# Mutating a minibinder against a Salinimicrobium catena receiver domain

The target is a response regulator receiver domain-containing protein from Salinimicrobium catena.

Target sequence: MKNSSSQILIAEDDQVVARIQKFLLEKAVSLSPVMCKNGREALEFLERNAGDSEKILVILDLNMPEMNGWDFLEACKDSTYAEKVNVVVVTSSLFWEDEEKAASYQQVIGYYTKPITPSVLQDILQLPEVYGYFEPVLKSR

Starting binder sequence: SAELQELYDMVRDRARRNRRRLRESASGEERRRIRADMAFVRPFMEALVEIFKEEGEPELLRMVRALMAQ

This is the structural model for those sequences.
Amino acid sequence: MKNSSSQILIAEDDQVVARIQKFLLEKAVSLSPVMCKNGREALEFLERNAGDSEKILVILDLNMPEMNGWDFLEACKDSTYAEKVNVVVVTSSLFWEDEEKAASYQQVIGYYTKPITPSVLQDILQLPEVYGYFEPVLKSR
Amino acid sequence: SAELQELYDMVRDRARRNRRRLRESASGEERRRIRADMAFVRPFMEALVEIFKEEGEPELLRMVRALMAQ
């Protein structure tokens, strides 16, 4: 199924992390991700736009100001758009309880430590819930 | 490329800022926060190594490795 309305959101407050993630995604897929500084911005985007989207991938940091990643996951799981949203957690947390807790959310399809590398991004794009929904960038000559 | 140079510059500038602030810090608490950010930044230097290898940028690769050695 082809759908140009599919979206990728990056919810990350650190500007260096966000810029690296944006670069890697734009090299791999033919779209620009939506950049959100916290969970609130991510939820506001979803509330306004998810109805028109086929699939939404959220690359989510757990530790953000204002509305953290846990608050985002709680709000998303009960939303009308929950079935369209898949979440990959990317975090600096070293606590194994965080990975286990994240896995308890139906929307969470992956859990990685920062930073996303090119190899990790390829793993994410090959996840069953992601594969085929985002047009890859063809390598130029 | 200009974009890859920008990625390097962002990481370099943050690393340099942390080193300067560490030298100027008088507080043990502030020094601990700065050292935590230095440890946080290092994996991003490693990510840039991987990016610059894949993009065929030997000069940027050499530069980020030199930055990591500091």
């Amino acid at each position: 199924m082809k759908n140009s309305s599919s979206q990728i959101l990056i919810a990350e407050d650190d500007q260096v992390v966000a810029r690296i993630q944006k670069f890697l995604l734009e090299k791999a897929v033919s779209l620009s991700p939506v950049m959100c500084k916290n969970g609130r911005e991510a939820l506001e985007f979803l509330e306004r736009n998810a109805g028109d989207s086929e699939k939404i991938l959220v690359i989510l940091d757990l530790n953000m100001p204002e509305m953290n990643g846990w608050d985002f996951l709680e709000a998303c799981k009960d939303s009308t758009y929950a079935e369209k949203v898949n979440v990959v957690v990317v975090t600096s947390s070293l606590f194994w309880e965080d990975e286990e807790k994240a896995a308890s959310y139906q929307q969470v399809i992956g859990y990685y430590t920062k930073p996303i590398t090119p190899s990790v991004l390829q793993d994410i794009l090959q996840l069953p819930e992601v594969y085929g929904y985002f047009e890859p960038v063809l390598k130029s000559r | 490329s200009a974009e890859l140079q920008e990625l390097y510059d962002m990481v370099r500038d943050r690393a340099r800022r942390n080193r300067r602030r560490l030298r100027e810090s008088a507080s043990g608490e502030e020094r601990r926060r700065i050292r935590a950010d230095m440890a946080f930044v290092r994996p991003f230097m490693e990510a840039l190594v991987e990016i610059f290898k894949e993009e065929g940028e030997p000069e940027l690769l050499r530069m980020v490795r030199a930055l990591m050695a500091q």

All structures and binding effects described here are computed predictions, not measurements.

## The salt bridges and their neighbours

R14A is predicted to weaken binding greatly relative to the starting design, which serves as the first template (the best design so far). On the binder's first helix, Arg14 forms a salt bridge with the target's Asp14. Alanine is short and uncharged and makes no lasting contact, and binder Glu3 also stops packing against target Arg19. The lost charge pair is the likeliest cause, and the template keeps its arginine.

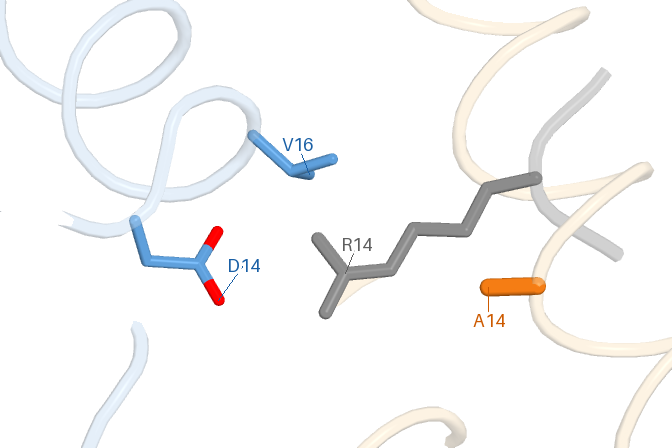
R14A is shown near target Asp14 and Val16, with the old side chain in gray, the new one in orange and target residues in blue. Throughout, dashed lines are the polar contacts of just the one model drawn; only those that persist from model to model count as bonds in the text.

If the binder takes on E55L, its engagement with the target is expected to be impaired. Glu55, on the binder's second helix, pairs with target Lys27, whereas leucine rests against target Phe23. The new hydrophobic contact apparently does not repay the loss of the salt bridge, so the mutation is dropped.

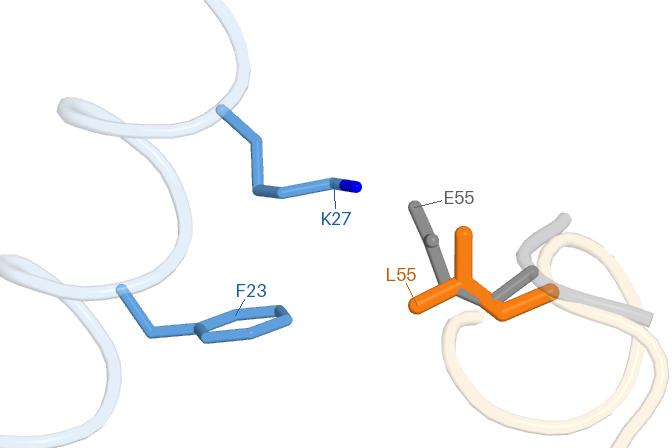
E55L is shown beside target Phe23 and Lys27.

Modelling estimates that M10E diminishes binding. Met10 on the binder's first helix lies against target Val16 and Arg19. Glutamate gains a salt bridge to Arg19 but leaves Val16, and among other shifts, binder Glu3 loses its own bridge to that arginine. The candidate thus seems to swap one charge pair for another while giving up a nonpolar contact. Methionine stays.

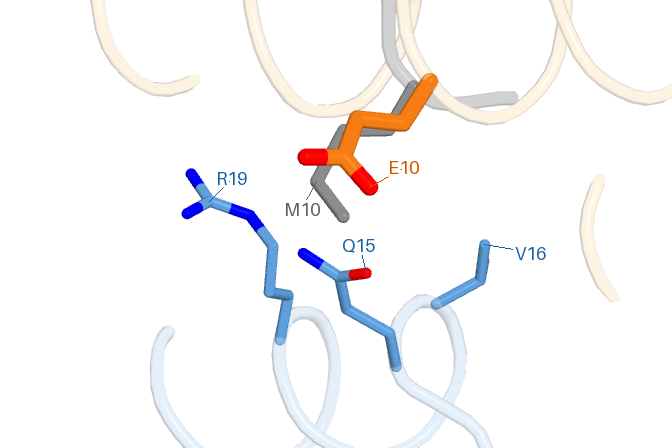
M10E is shown with target Gln15, Val16 and Arg19.

The E50R candidate is predicted to be roughly neutral for binding. Glu50 on the binder's second helix sits against target Thr117 and Pro118, while arginine only grazes Thr117. Reversing the charge and loosening the contact cost little, which suggests that this position bears little of the load. The template is unchanged.

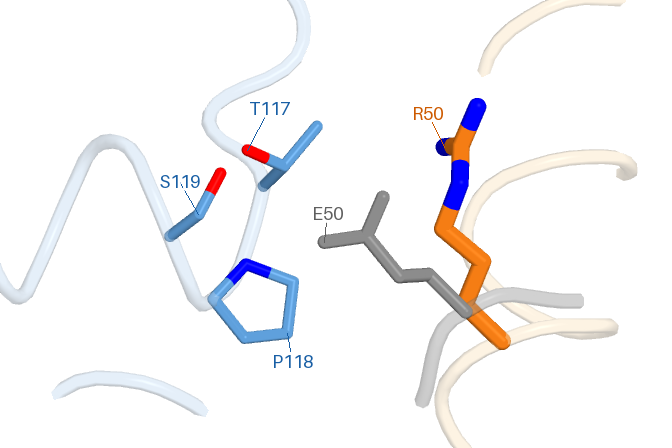
E50R is shown next to target Thr117, Pro118 and Ser119.

## Along the target helix from Val16 to Leu24

Relative to the template, L7F with R14A is predicted to bind far worse. At position 7 on the binder's first helix, phenylalanine meets the same target residues as leucine: Arg19, Ile20 and Phe23. Alanine again removes the bridge to target Asp14, and binder Phe40 loses touch with target Val17. R14A alone is enough for a large drop, so this discarded candidate shows only that L7F does not rescue it.

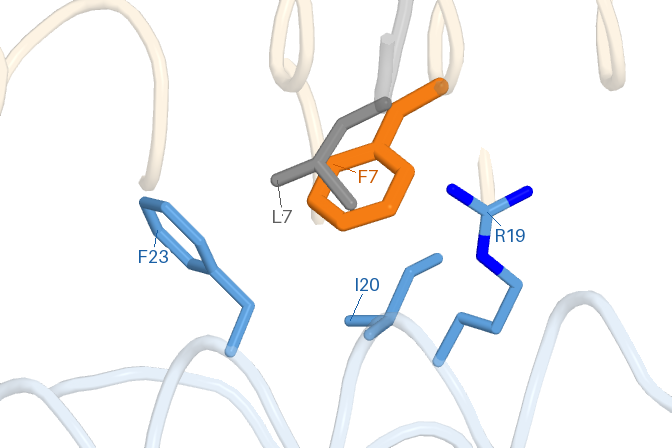
The L7F mutation of this pair is shown with target Arg19, Ile20 and Phe23.

For E3Y with M10Y, the computed verdict is a large loss. In the template, Glu3 bridges to target Arg19 and leans on target Phe23, close to the like charge of target Glu26, while binder Met10 covers target Val16 and Arg19. The candidate cannot be placed reliably on the target, so there are no new contacts to interpret and no way to divide the blame. Neither tyrosine is kept.

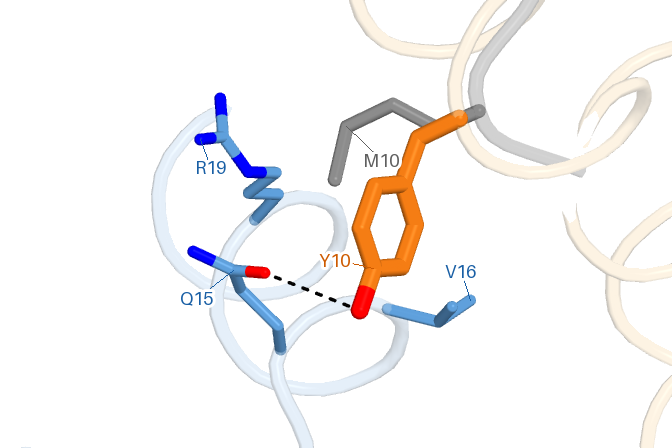
The M10Y mutation of this pair is shown with target Gln15, Val16 and Arg19.

L7F on its own weakens predicted binding. The ring keeps leucine's partners, target Arg19, Ile20 and Phe23. Elsewhere, binder Pro43 slips off target Pro115 and binder Glu3 moves away from target Glu26. These contacts do not clearly explain the loss, though a flat, bulky ring may fit this helix surface less well than a branched aliphatic chain. The template retains Leu7.

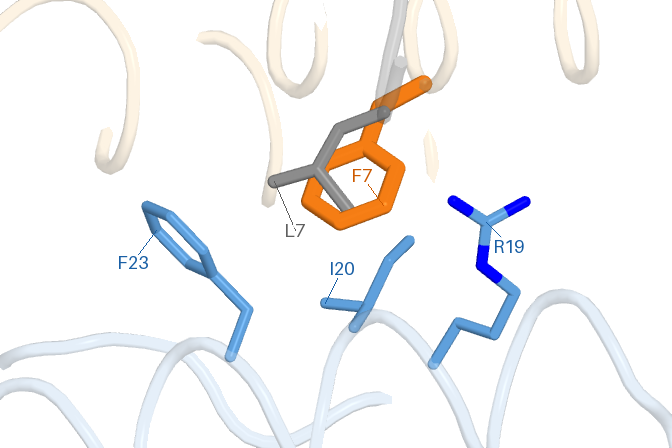
The single mutation L7F is shown against target Arg19, Ile20 and Phe23.

With I51Y, the binder's engagement with the target is expected to suffer. Ile51 on its second helix fits against a hydrophobic patch made of target Phe23, Leu24 and Pro118. Tyrosine keeps these, reaches target Ile20 and hydrogen bonds to the backbone of target Ile116, so lost contacts are not the explanation. Crowding or the cost of burying a hydroxyl may outweigh the additions. Isoleucine stays.

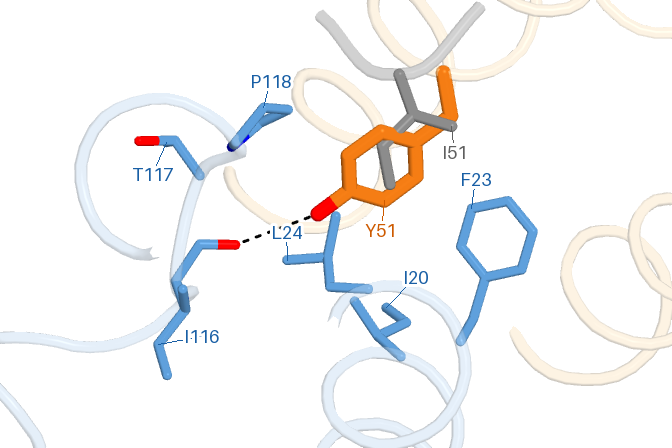
I51Y is shown among target Ile20, Phe23, Leu24, Ile116 and Pro118.

## Around the target's Lys114–Pro115 loop and the nearby helix

Modelling estimates that P43K boosts binding. Pro43 in the binder's second helix rests on target Pro115, whereas lysine only brushes target Thr113, Lys114 and Pro115. The neighbouring binder residue, Phe44, gains a contact with target Val16. Proline lacks the backbone hydrogen that helps hold a helix together, so the benefit may come from a more regular helix rather than from lysine's own contacts. This candidate becomes the template.

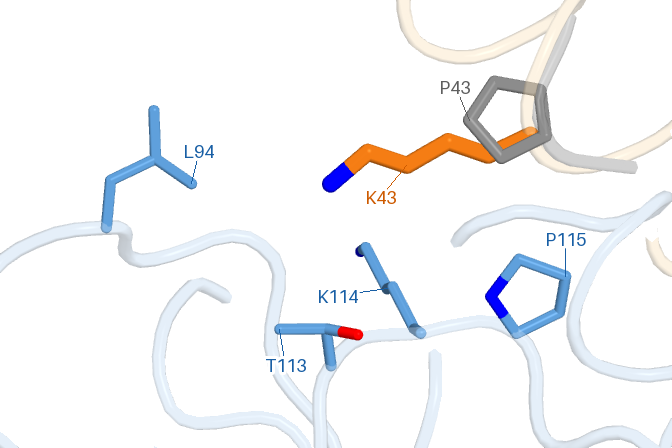
P43K is shown near target Leu94, Thr113, Lys114 and Pro115.

The F44L candidate is computed to be stabilizing for binding. Binder Phe44 touches target Val16, Val17 and Pro115, and leucine keeps all but Val17. Binder Phe40 and Lys43 now settle onto target Pro115, although Phe40 leaves target Ser92 and binder Glu3 loses its bridge to target Arg19. The smaller side chain plausibly lets the second helix sit more snugly against the loop. F44L joins P43K in the template.

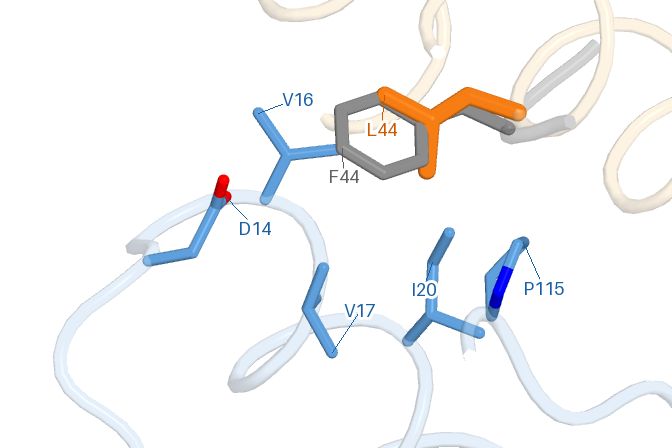
F44L is shown with target Val16, Val17, Ile20 and Pro115.

Relative to this template, F40Y is predicted to bind worse. Phe40 on the binder's second helix lies against target Val17, Lys114 and Pro115, and tyrosine does the same, so the contacts leave the result unexplained. One possibility is that the added hydroxyl is partly shielded from water without gaining a hydrogen bond to the target. The mutation is dropped.

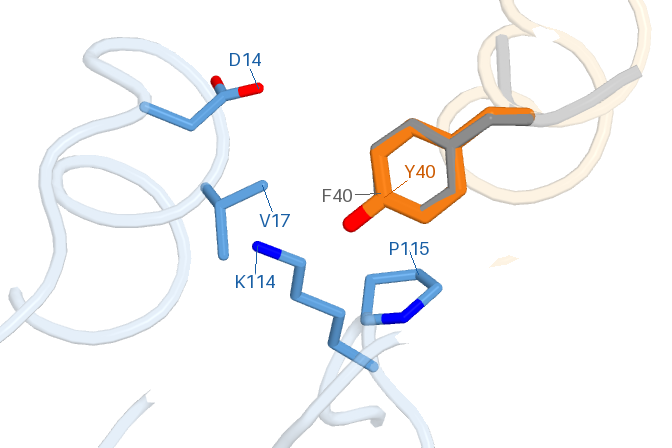
F40Y is shown beside target Asp14, Val17, Lys114 and Pro115.

For L7Y with F40E, the computed verdict is a loss. Binder Tyr7 touches target Ile20 as well as Arg19 and Phe23, leucine's partners in this template. Binder Glu40 abandons the ring's contacts with target Val17, Lys114 and Pro115, hydrogen bonds to target Ser92 and brings its negative charge near target Asp14. Lost packing and repulsion are plausible causes, but the tyrosine may contribute too. Neither mutation is kept.

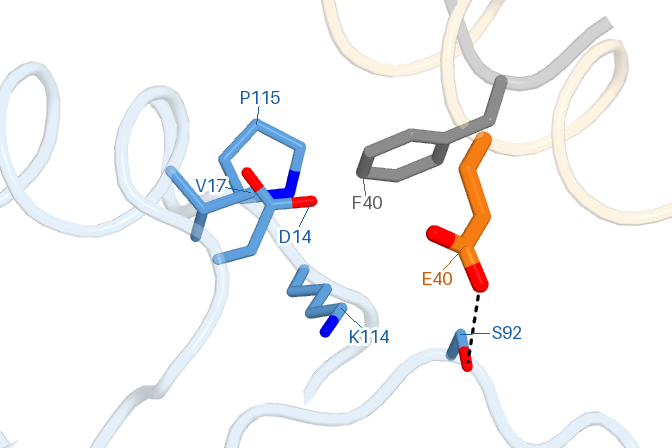
The F40E mutation of this pair is shown with target Asp14, Val17, Ser92, Lys114 and Pro115.

L7V has essentially no effect on predicted binding. Binder Leu7 contacts target Arg19 and Phe23, while the shorter valine contacts target Ile20 instead. Set beside the loss with phenylalanine, this suggests that a compact aliphatic side chain matters more here than the exact set of partners. With no clear gain, the template keeps leucine.

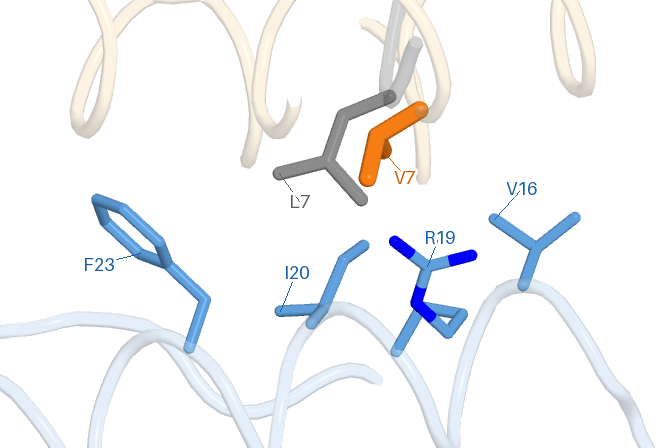
L7V is shown with target Val16, Arg19, Ile20 and Phe23.

If the binder takes on F40W, its engagement is expected to be impaired. Tryptophan preserves the contacts with target Val17, Lys114 and Pro115 and adds a hydrogen bond to target Asp14. Binder Leu48 and Ile51 reach target Ile20, but binder Lys43 comes off Pro115. The larger ring may shift how the helix sits, and as with tyrosine, extra bulk and polarity seem unwelcome. Phe40 stays.

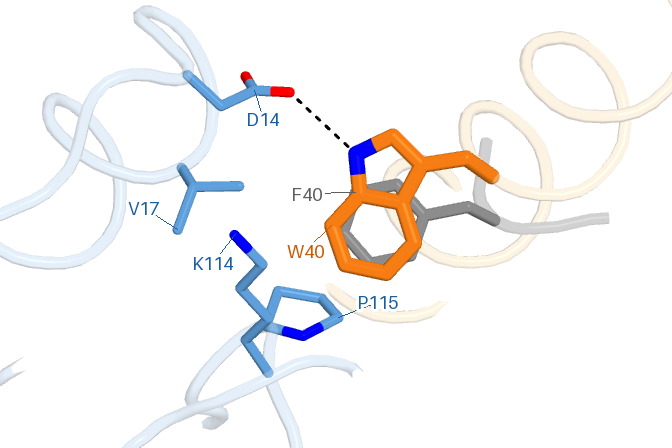
F40W is shown next to target Asp14, Val17, Lys114 and Pro115.

## Across the target face, from Pro118 and Phe23 to Asp14

Modelling estimates that L4A with E54V boosts binding. On the binder's first helix, Leu4 leans on target Phe23, which alanine hardly reaches. On the second, valine takes over Glu54's contact with target Pro118. A nonpolar side chain may suit the proline ring better than a carboxylate, and alanine favors helices, but neither mutation is tested alone, so neither can be given the credit. Both enter the template.

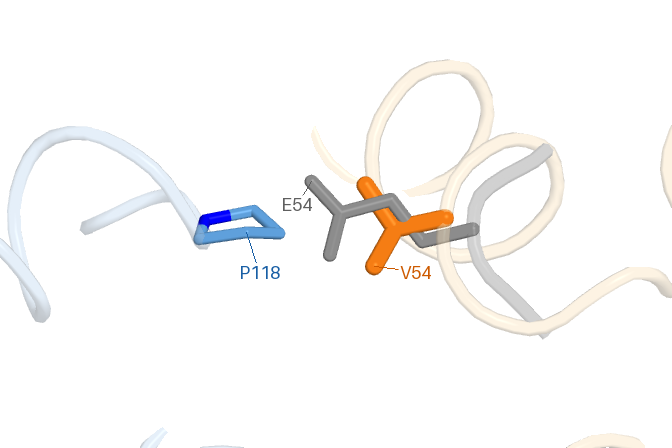
The E54V mutation of this pair is shown against target Pro118.

The R14Y candidate is predicted to be destabilizing for binding. Tyrosine replaces the binder's salt bridge to target Asp14 with a hydrogen bond and adds packing against target Val16. The drop is milder than that of alanine on the starting template, consistent with a neutral hydrogen bond and some packing recovering only part of what the charge pair provides. Arginine is retained.

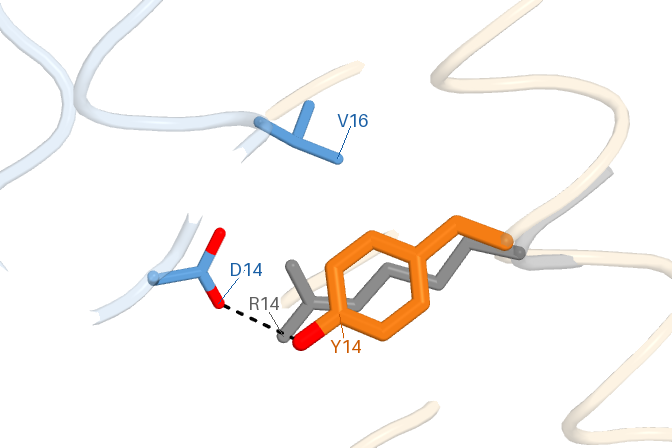
R14Y is shown with target Asp14 and Val16.

Relative to the template, L7I with E50M is predicted to bind about the same. Isoleucine keeps leucine's contacts with target Arg19, Ile20 and Phe23. In this template, binder Glu50 hydrogen bonds to target Thr117 and Ser119 and touches target Pro118, whereas methionine only rests on Thr117. Binder Leu44 also loses target Val16. The mutations could offset each other, but the result agrees with the tolerance of L7V and E50R. The template is unchanged.

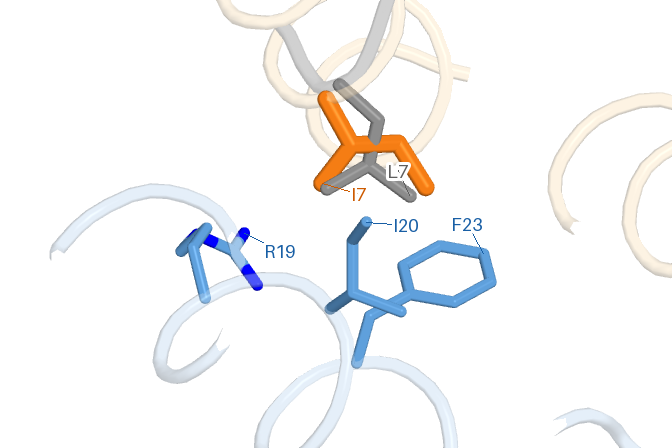
The L7I mutation of this pair is shown with target Arg19, Ile20 and Phe23.

For L7K, the computed verdict is a loss. Lysine's long chain still reaches target Arg19, Ile20 and Phe23, though binder Leu44 loses its contact with target Val16. The partners at position 7 are unchanged, so the likely problem is chemical: a positive charge now sits on a largely hydrophobic surface beside an arginine. The mutation is dropped.

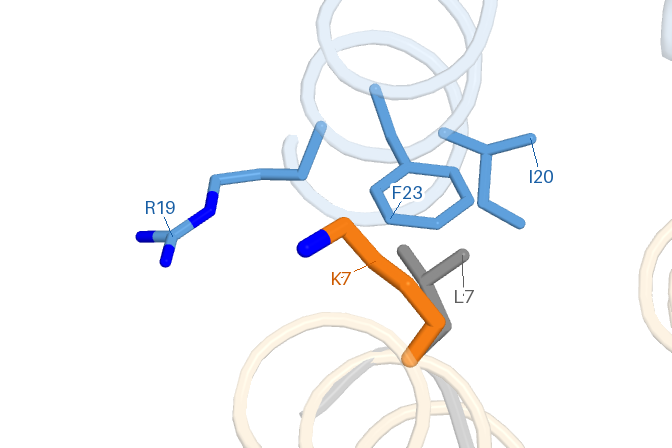
L7K is shown beside target Arg19, Ile20 and Phe23.

L7S with I51W is predicted to weaken binding greatly. Serine only skims target Ile20 and Phe23 and loses leucine's contact with target Arg19. Tryptophan keeps target Leu24 and Pro118 but trades Phe23 for Lys27. Binder Ala47, Glu50 and Val54 also lose their packing against target Pro115, Thr117 and Pro118, respectively. Serine may leave a gap while tryptophan pries the second helix away, but their shares cannot be separated. Neither is kept.

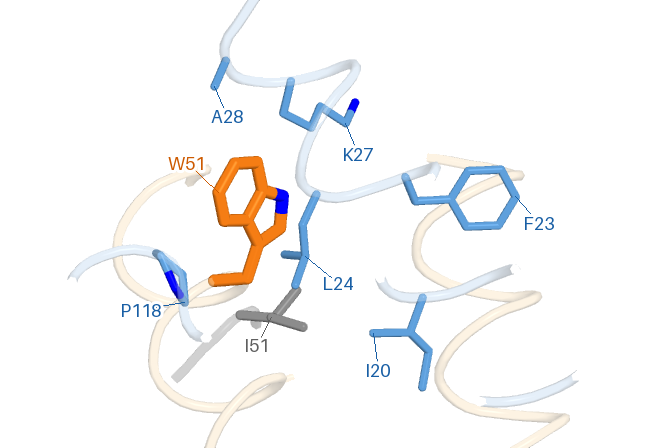
The I51W mutation of this pair is shown among target Phe23, Leu24, Lys27 and Pro118.

## The whole interface

The best design overall carries L4A, P43K, F44L and E54V. It is predicted to bind far better than the starting design, and its interface is modelled with confidence.

Final binder sequence: SAEAQELYDMVRDRARRNRRRLRESASGEERRRIRADMAFVRKLMEALVEIFKVEGEPELLRMVRALMAQ

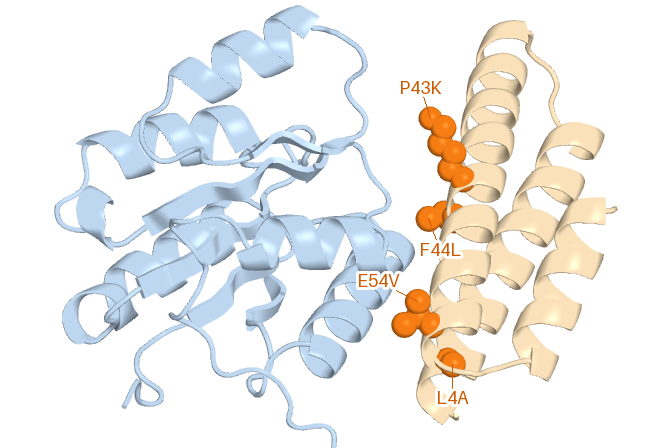
The final complex is shown with the target in pale blue, the binder in pale orange and the side chains that differ from the start as orange spheres.

The predictions favor a binder with closely fitted hydrophobic side chains flanked by salt bridges. The clearest charge requirement is binder Arg14 opposite target Asp14, where neither alanine nor tyrosine substitutes. Binder Glu55, opposite target Lys27, is also worth keeping. Binder Glu6 pairs with target Arg19 in both the starting and final designs, though its contribution is untested.

Along the target helix, the predictions favor a branched aliphatic residue at binder position 7. Leucine and valine both serve, as apparently does isoleucine, while phenylalanine and lysine do worse. Methionine is preferred over glutamate at position 10, and isoleucine over tyrosine at position 51, facing target Phe23, Leu24 and Pro118.

Beside target Pro115, they favor phenylalanine at binder position 40, leucine over phenylalanine at 44, and lysine over a mid-helix proline at 43. Binder Ala4 and Val54 are favored as a pair, and position 50 appears permissive.

What the predictions advise against is breaking the salt bridges to target Asp14 and Lys27, putting charge at binder positions 7 or 10, and fitting larger aromatic side chains into positions 7, 40 or 51. At 40 and 51, the larger ring lowers predicted binding even when it adds a hydrogen bond to the target.